Mutating a minibinder against a bacterial GNAT acetyltransferase

The starting design is a 67-residue minibinder that lays a four-stranded sheet against a bacterial acetyltransferase of the GNAT family. All structures and binding effects described here are computed, and none has been measured.

Target sequence: MPNESTADIIKTVTNKESNLVIRPFTASDTDVVILIWGQCGLIKPWNNPHLDIVRKLSFQPDWFLVGELYGEVIATAMFGCDEHRGWLNYFAVTPKFQKLGYGSQLMAFGEMKLIEKGCPKLNLQIRADNSTAAIFYKTVGYTQDTVISLGKRLIKDEALDKPIDKTINKPINNAQQKN

Starting binder sequence: MTYEDALRVAKSLGGDYEPYFVQRNGRPKTLFIVRRRDPRNPRYEYYYLLFYDEETRRLEKFSVRVR

The predicted pose of the binder on its target:
Amino acid sequence: MPNESTADIIKTVTNKESNLVIRPFTASDTDVVILIWGQCGLIKPWNNPHLDIVRKLSFQPDWFLVGELYGEVIATAMFGCDEHRGWLNYFAVTPKFQKLGYGSQLMAFGEMKLIEKGCPKLNLQIRADNSTAAIFYKTVGYTQDTVISLGKRLIKDEALDKPIDKTINKPINNAQQKN
Amino acid sequence: MTYEDALRVAKSLGGDYEPYFVQRNGRPKTLFIVRRRDPRNPRYEYYYLLFYDEETRRLEKFSVRVR
């Protein structure tokens, strides 16, 4: 082997750095997170985002991540793993900070957590007409599965203007995840 | 660079030297995860994610600060 020093080897490394700070969501983030989701078109009439937060806080809450830049929350991601696959929901970057690599860094961190857990695959869904999201996910290594995706609404969410009861839809036993 | 060179980079950062065999951007990679506590602020950690590609012989490093 050549007698290269570690310092010489480090000079050949492609390095991606930022001032992004990643941490779990806390309740004080609720308003800014929902604002970001609204700005990114992720809030739909059939899903109450407050109830989705309550649901996530009842299962793997440390996997509900936010990204901060200079103390400002600019990105979100709900990662999770059932006994079969990982799932990503509510992945968003504030529009003014999009396309600057922050999304890729949050994705890489969440994927690392799933790899450490032994989760072999991370699944996500995007709306069929969202070509911008499709391009982003392809850029970070995602491909479309050759499957038909089917869903059935089991619980109708309450309207956004209703107070959130954090115990609503909370499972009695939070030890099992199904897919 | 070689796999051994990539491992030396991971060791120089003071982290976990065990490999994870992963897929990244459609390519097989070896992932080294390094965790270091921020010496200036112990509430924070730096995570270094080192992705080594045996075919291209390149190492990509992501750095994130975690709280």
């Amino acid at each position: 082997m050549p007698n290269e020093s570690t310092a010489d080897i480090i000079k050949t490394v492609t390095n991606k750095e930022s001032n992004l700070v990643i941490r779990p969501f806390t309740a004080s983030d609720t308003d800014v997170v929902i604002l970001i989701w609204g700005q990114c078109g992720l809030i739909k009439p059939w899903n109450n985002p407050h109830l989705d937060i309550v649901r996530k806080l009842s299962f793997q809450p440390d996997w509900f991540l936010v990204g901060e830049l200079y103390g400002e929350v600019i990105a979100t991601a709900m990662f999770g793993c059932d006994e079969h696959r990982g799932w990503l929901n509510y992945f968003a970057v504030t529009p003014k900070f999009q396309k600057l690599g922050y999304g890729s860094q949050l994705m890489a961190f969440g994927e690392m957590k799933l790899i450490e857990k032994g989760c072999p695959k991370l699944n996500l869904q995007i709306r069929a007409d969202n070509s911008t999201a499709a391009i982003f996910y392809k850029t970070v290594g995602y491909t479309q599965d050759t499957v038909i995706s089917l869903g059935k609404r089991l619980i109708k969410d309450e309207a956004l203007d209703k107070p959130i009861d954090k115990t609503i839809n909370k499972p009695i036993n939070n030890a099992q995840q199904k897919n | 660079m070689t796999y051994e060179d990539a491992l030396r980079v991971a060791k120089s950062l003071g982290g976990d030297y065990e490999p994870y065999f992963v897929q990244r951007n459609g390519r097989p990679k070896t992932l080294f995860i390094v965790r270091r506590r921020d010496p200036r602020n112990p509430r924070y950690e730096y995570y270094y994610l080192l992705f080594y590609d045996e075919e291209t012989r390149r190492l990509e490093k992501f750095s994130v600060r975690v709280r």

The binder's fourth strand, around Leu59 to Arg67, forms backbone hydrogen bonds with target Thr14, Lys16 and Ile22. The face of the sheet covers a target helix bearing Ala108, Phe109, Met112, Ile115 and Glu116, while the binder's first helix rests near target Ile9, Ile10 and Val13. Each variant is compared with its parent, the best design so far.

The predicted affinity of the Y20S+L49S variant comes out far behind the parent's. Binder Tyr20, in the first strand, lies against target Ile115 and Glu116, and Leu49, in the third, against Ala108 and Met112. With both cut down to serine, the model finds no reliable placement for the binder. Small polar side chains probably leave this largely nonpolar surface poorly covered, though the two effects cannot be separated.

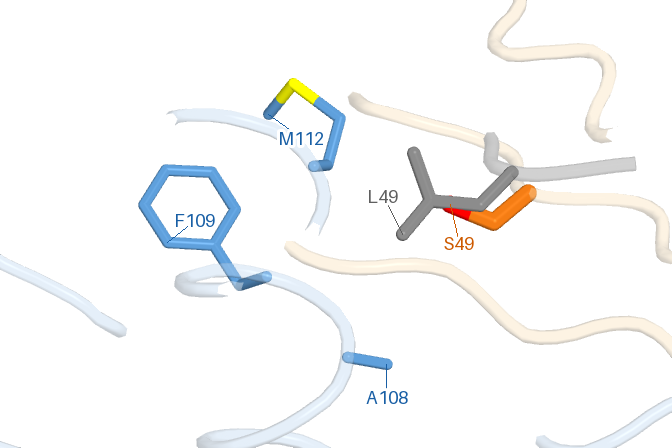
L49S near target Ala108, Phe109 and Met112, with the variant laid onto the parent's pose, the old side chain gray, the new one orange and target residues blue. Only one of the repeated predictions is pictured each time, with dashes for its possible hydrogen bonds; some don't hold up in repeat predictions, and the text doesn't count them.

F21K yields a binder predicted to grip the target about as firmly as the parent. Neither phenylalanine nor lysine at this first-strand position keeps a lasting contact with the target, which may be why so different a side chain is tolerated.

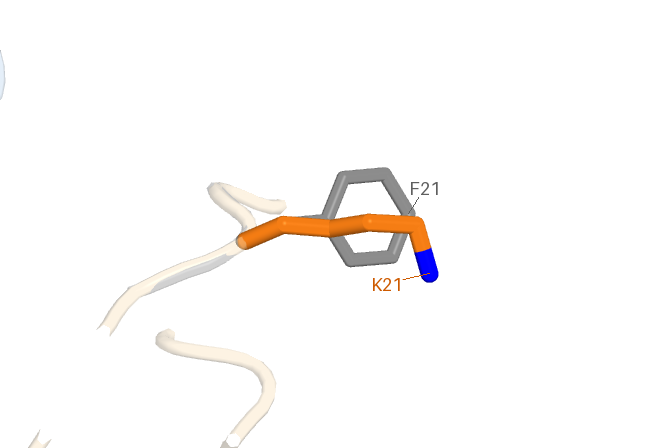
F21K, with no target residue close enough to draw.

The modeled complex suggests that N25D+I33E loosens binding. In a binder loop, Asn25 hydrogen bonds to the backbone of target Gly141, whereas aspartate only grazes that area. In the second strand, Ile33 touches target Met112 and Glu116. Glutamate keeps the Met112 contact but puts a negative charge beside Glu116. Repulsion and the lost hydrogen bond are both plausible costs.

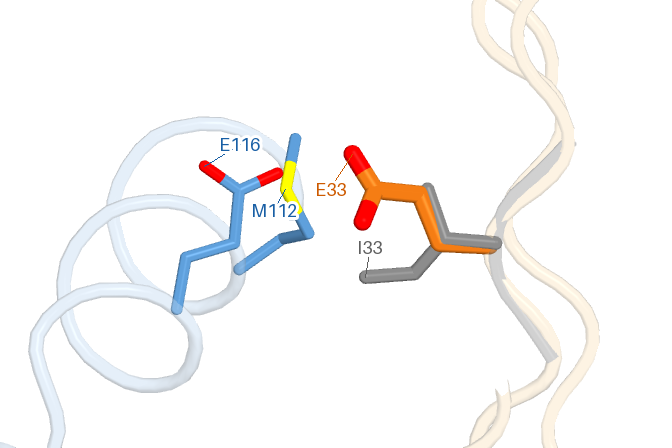
I33E beside target Met112 and Glu116.

The I33P+S63Q variant is predicted to perform worse against the target than the parent. Binder Pro33 still meets target Met112 but no longer Glu116, and proline, lacking a backbone NH, generally suits strands poorly. In the fourth strand, Ser63 touches target Glu17 and hydrogen bonds through its backbone to Lys16 and Gln105, while glutamine merely brushes Lys16 and Ser18. Either mutation could be responsible.

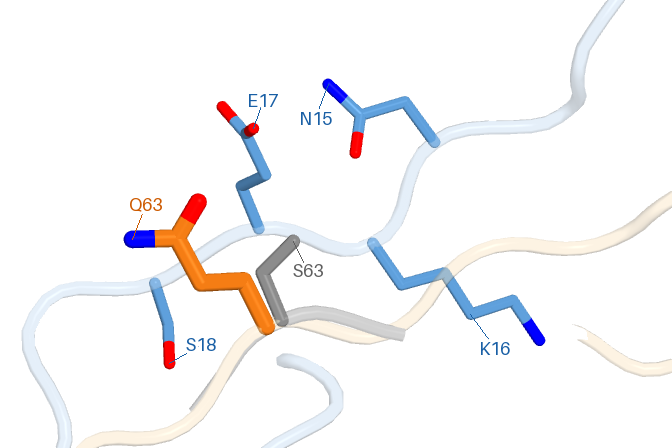
S63Q near target Asn15, Lys16, Glu17 and Ser18.

Computed affinity following S63Y is essentially unchanged. The binder's tyrosine keeps the bond to target Gln105 but gives up the Lys16 bond and the Glu17 contact. Elsewhere, the first helix loses some contacts and binder Arg24 gains a salt bridge to target Glu111. These shifts may offset each other, and bulk alone is evidently no obstacle at position 63.

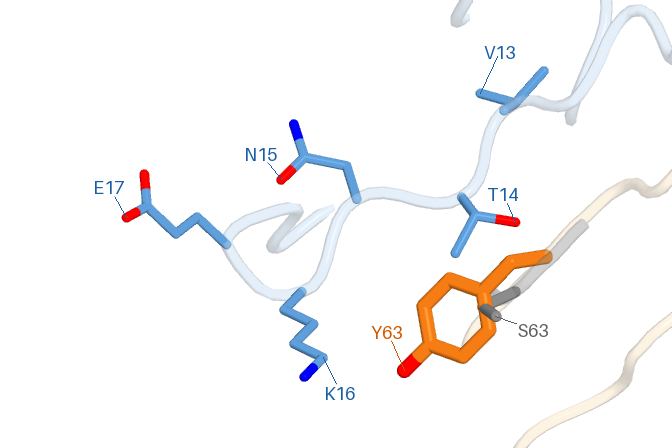
S63Y alongside target Val13 through Glu17.

In the F62L variant, predicted recognition of the target is better. Binder Phe62, in the fourth strand, touches target Lys16, Gln105 and Ala108, while leucine touches only Lys16. Neighboring binder Lys61 also loses its contact with target Asn15. A smaller side chain might let the strand settle more comfortably, but the contacts themselves do not explain the gain. F62L is carried forward in the new parent.

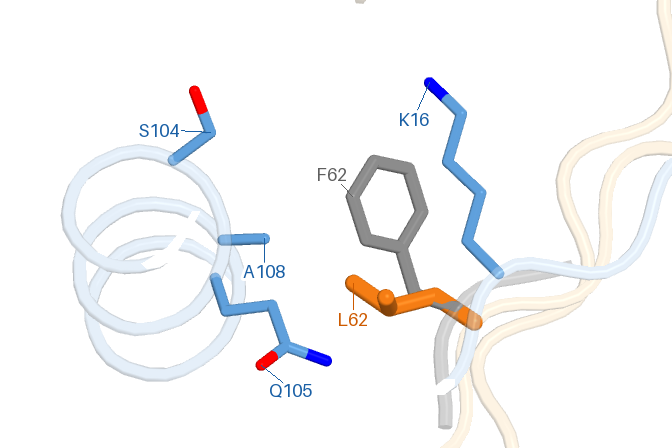
F62L near target Lys16, Ser104, Gln105 and Ala108.

Set against this parent, the L59W variant comes out far behind in predicted affinity. Binder Leu59 nestles against target Val13 and pairs its backbone with Thr14, at one end of the fourth strand. With tryptophan there, the model cannot settle on a binding arrangement. The large, rigid ring is probably too much for this space.

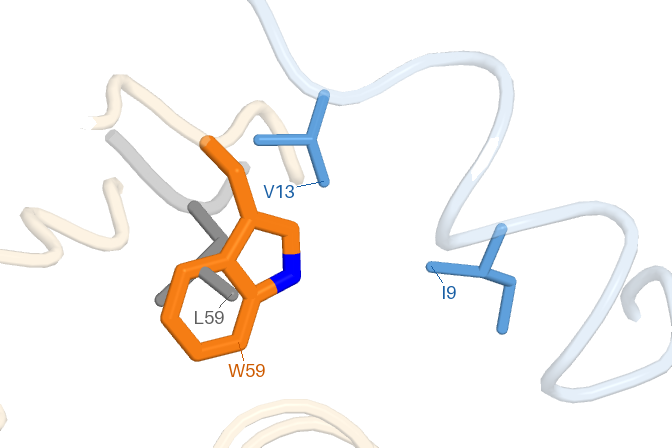
L59W near target Ile9 and Val13.

D5K yields a binder expected to hold the target about as firmly as the parent. In the first helix, both aspartate and lysine touch target Ile9, and lysine adds a salt bridge to Glu4. Salt bridges exposed to water often contribute little, which may be the case here. The mutation is not kept.

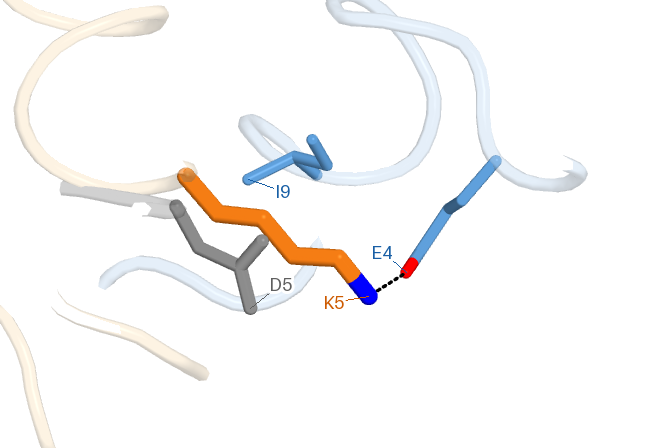
D5K beside target Glu4 and Ile9.

Modeling suggests that R8D+Y47K greatly loosens binding. Binder Arg8, in the first helix, hydrogen bonds to the backbone of target Glu4, while aspartate makes no lasting contact. Tyr47, in the third strand, lies against target Phe109 and Met112, and lysine retains only Met112. Replacing an aromatic ring with a charge on this nonpolar patch is a likely cost, but neither mutation is tested alone.

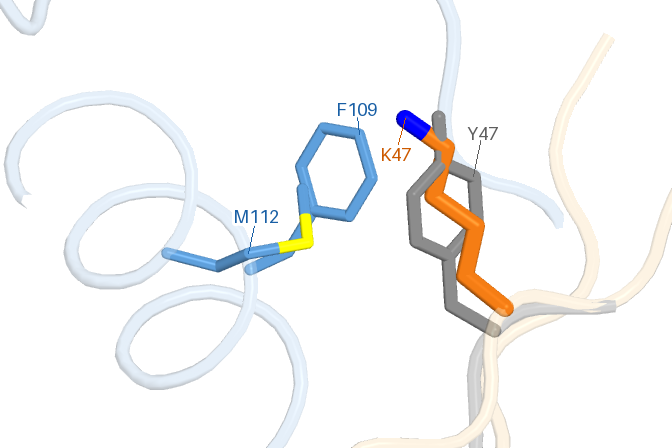
Y47K near target Phe109 and Met112.

The K61L variant is predicted to perform on par with the parent. Binder Lys61 forms backbone hydrogen bonds with target Thr14 and Lys16. Leucine loses these and touches Val13 instead, while binder Leu59 loses its bond to Thr14 and Glu60 its salt bridge to Lys16. The new nonpolar contact may compensate, though the contacts do not fully explain so even a result.

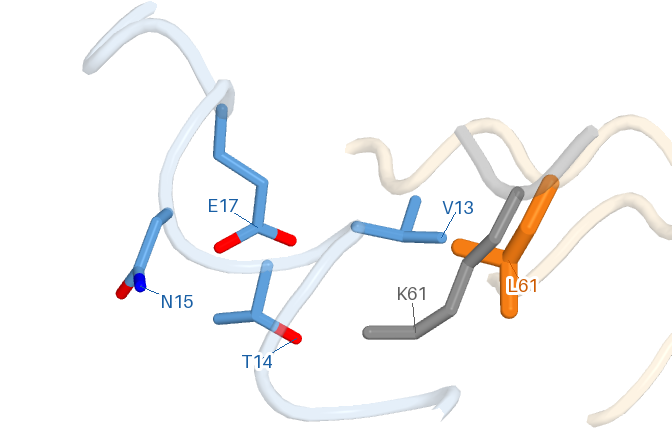
K61L near target Val13, Thr14, Asn15 and Glu17.

Modeled affinity following V64Q stays about the same. Binder Val64, in the fourth strand, touches target Ile22 and Phe109. Glutamine keeps both and adds hydrogen bonds to Gln105 and the backbone of Leu20. Those bonds may only repay the cost of taking a polar amide out of water.

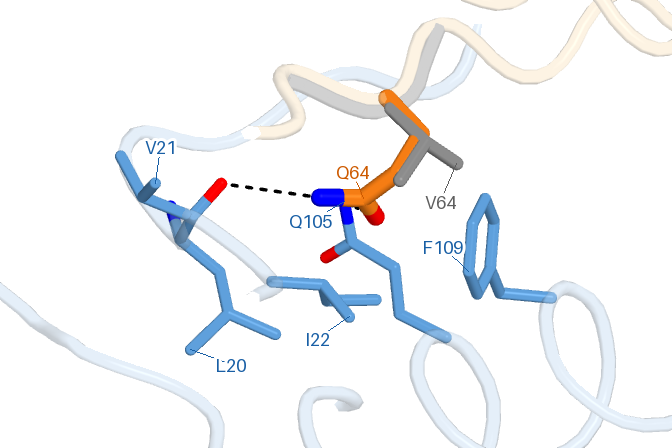
V64Q among target Leu20, Val21, Ile22, Gln105 and Phe109.

In the L49Y variant, computed recognition of the target is much poorer. Leucine at this third-strand position sits against target Ala108 and Met112, while tyrosine leaves the binder without a dependable docking position. Together with the earlier variant containing serine here, this suggests a snug site suited to a medium-sized nonpolar residue, although only the tyrosine is tested alone.

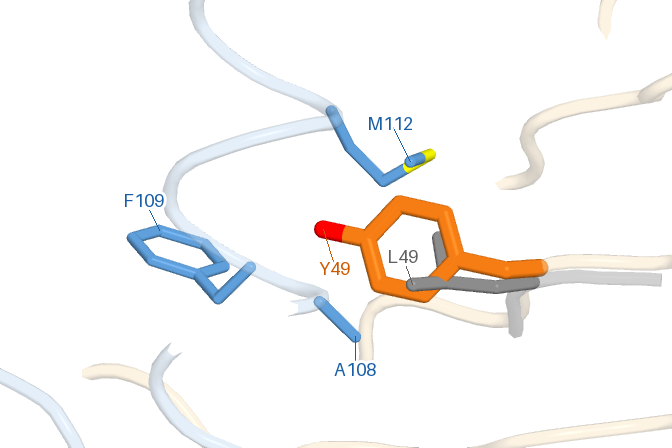
L49Y near target Ala108, Phe109 and Met112.

The predicted affinity of the V66L variant falls far behind the parent's. Binder Val66, late in the fourth strand, touches target Phe109, and leucine reaches Ile22 as well. The contacts do not account for the drop. Valine branches close to the backbone and favors strands, so it may fit in a way the longer leucine cannot.

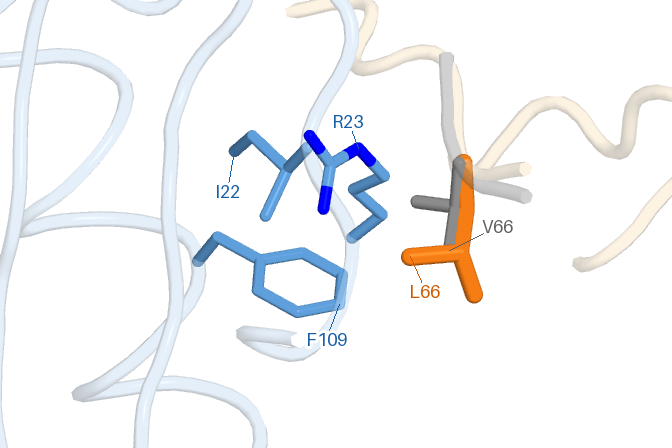
V66L near target Ile22, Arg23 and Phe109.

E60D yields a binder with much the same predicted grip as the parent. Binder Glu60, in the fourth strand, lies along target Lys16 and forms a salt bridge with it. The shorter aspartate hydrogen bonds to Thr14 instead, apparently an even exchange of polar partners.

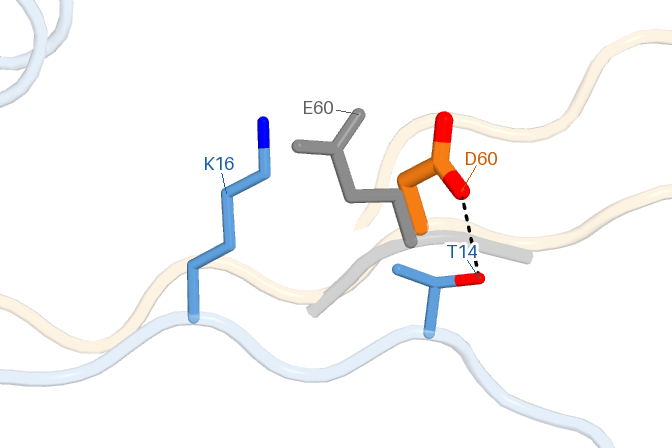
E60D near target Thr14 and Lys16.

The modeled complex suggests that Y20I loosens binding. Binder Tyr20 spans target Ile115 and Glu116, while isoleucine reaches only Ile115. Nonpolar character alone seems insufficient, and the ring's broader reach probably matters. That also fits the earlier variant with serine here.

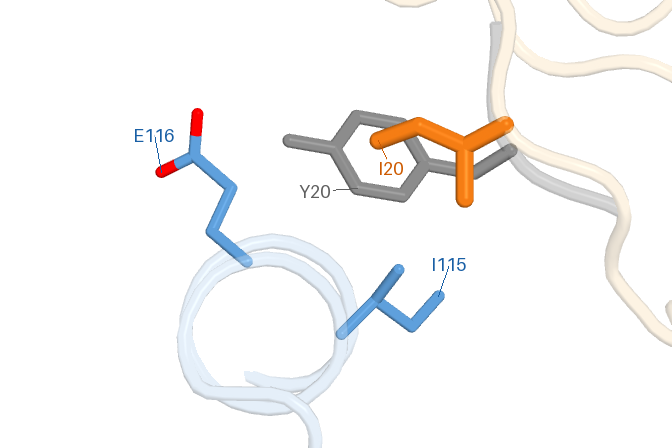
Y20I beside target Ile115 and Glu116.

The Y46L variant is predicted to perform better against the target than the parent. Neither tyrosine nor leucine at this third-strand position maintains contact with the target, so the interface offers no direct explanation. An effect on the binder's own sheet is possible. Y46L joins F62L in the new parent.

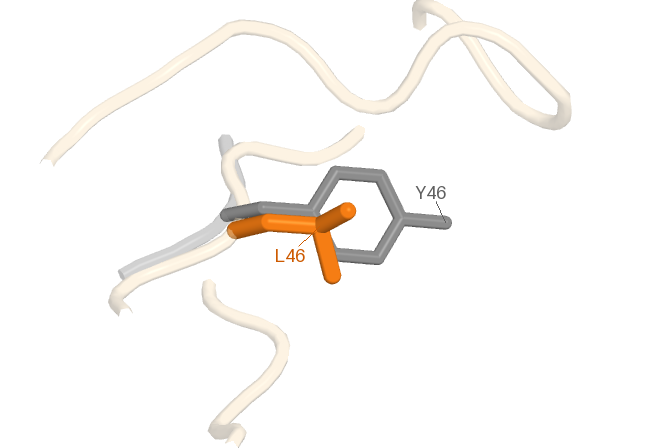
Y46L, with no target residue close enough to draw.

Computed affinity following E18K+S63T turns out higher. Binder position 18, in a loop, has no lasting target contact as either glutamate or lysine. In this parent, Ser63 makes only its backbone bond to target Lys16. Threonine keeps that bond and regains the Glu17 contact and the backbone bond to Gln105, while binder Arg65 gains a salt bridge to Glu17. Threonine's preference for strands may help, as may added positive charge against an acidic target, but neither mutation is isolated. Both are carried forward.

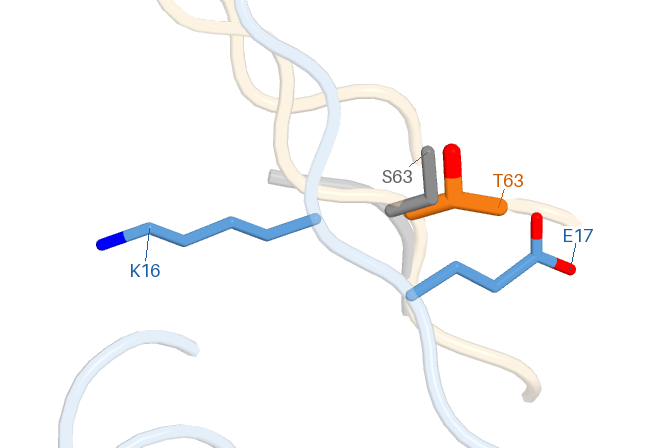
S63T beside target Lys16 and Glu17.

In the V22Y variant, predicted recognition of the target is poorer. Valine and tyrosine at this first-strand position both touch target Ile115. A few contacts appear elsewhere, but binder Leu49 loses target Ala108. The larger ring may shift how the sheet rests on the helix, and the parent is retained.

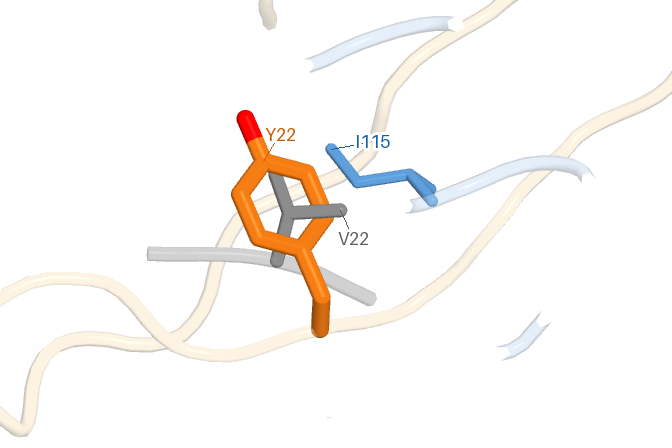
V22Y beside target Ile115.

The best design overall carries E18K+Y46L+F62L+S63T. It is predicted to bind far better than the starting design, with a confidently modeled interface.

Final binder sequence: MTYEDALRVAKSLGGDYKPYFVQRNGRPKTLFIVRRRDPRNPRYELYYLLFYDEETRRLEKLTVRVR

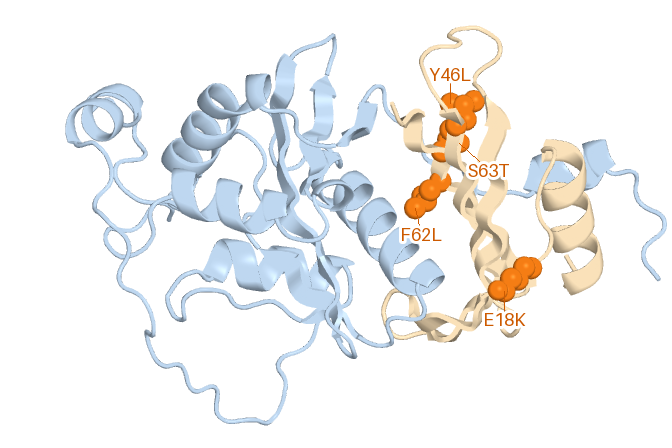
The final complex, with the target pale blue, the binder pale orange and the side chains that differ from the start shown as orange spheres.

The predictions favor a binder that pairs an edge strand with target Thr14, Lys16 and Ile22 and covers the helix from Ala108 to Glu116 with closely fitted, mostly nonpolar side chains. On the binder, that means leucine at 49 and 59, valine at 22 and 66, and the reach of tyrosine at 20. Tyr47 and Ile33 also look worth keeping, though they are changed only alongside other mutations. Within the paired strand, leucine is favored over phenylalanine at 62, and threonine at 63 is favored in combination with Lys18. Leu46 is preferred too, despite making no lasting target contact.

Binder positions 5, 21, 60, 61 and 64 tolerate the substitutions tried, but the new salt bridges and hydrogen bonds among them bring no predicted gain. The models argue against enlarging positions 22, 49, 59 or 66 and against shrinking position 20. More tentatively, they disfavor proline in the second strand, a negative charge beside target Glu116, and small polar or charged side chains over the patch formed by Ala108, Phe109 and Met112.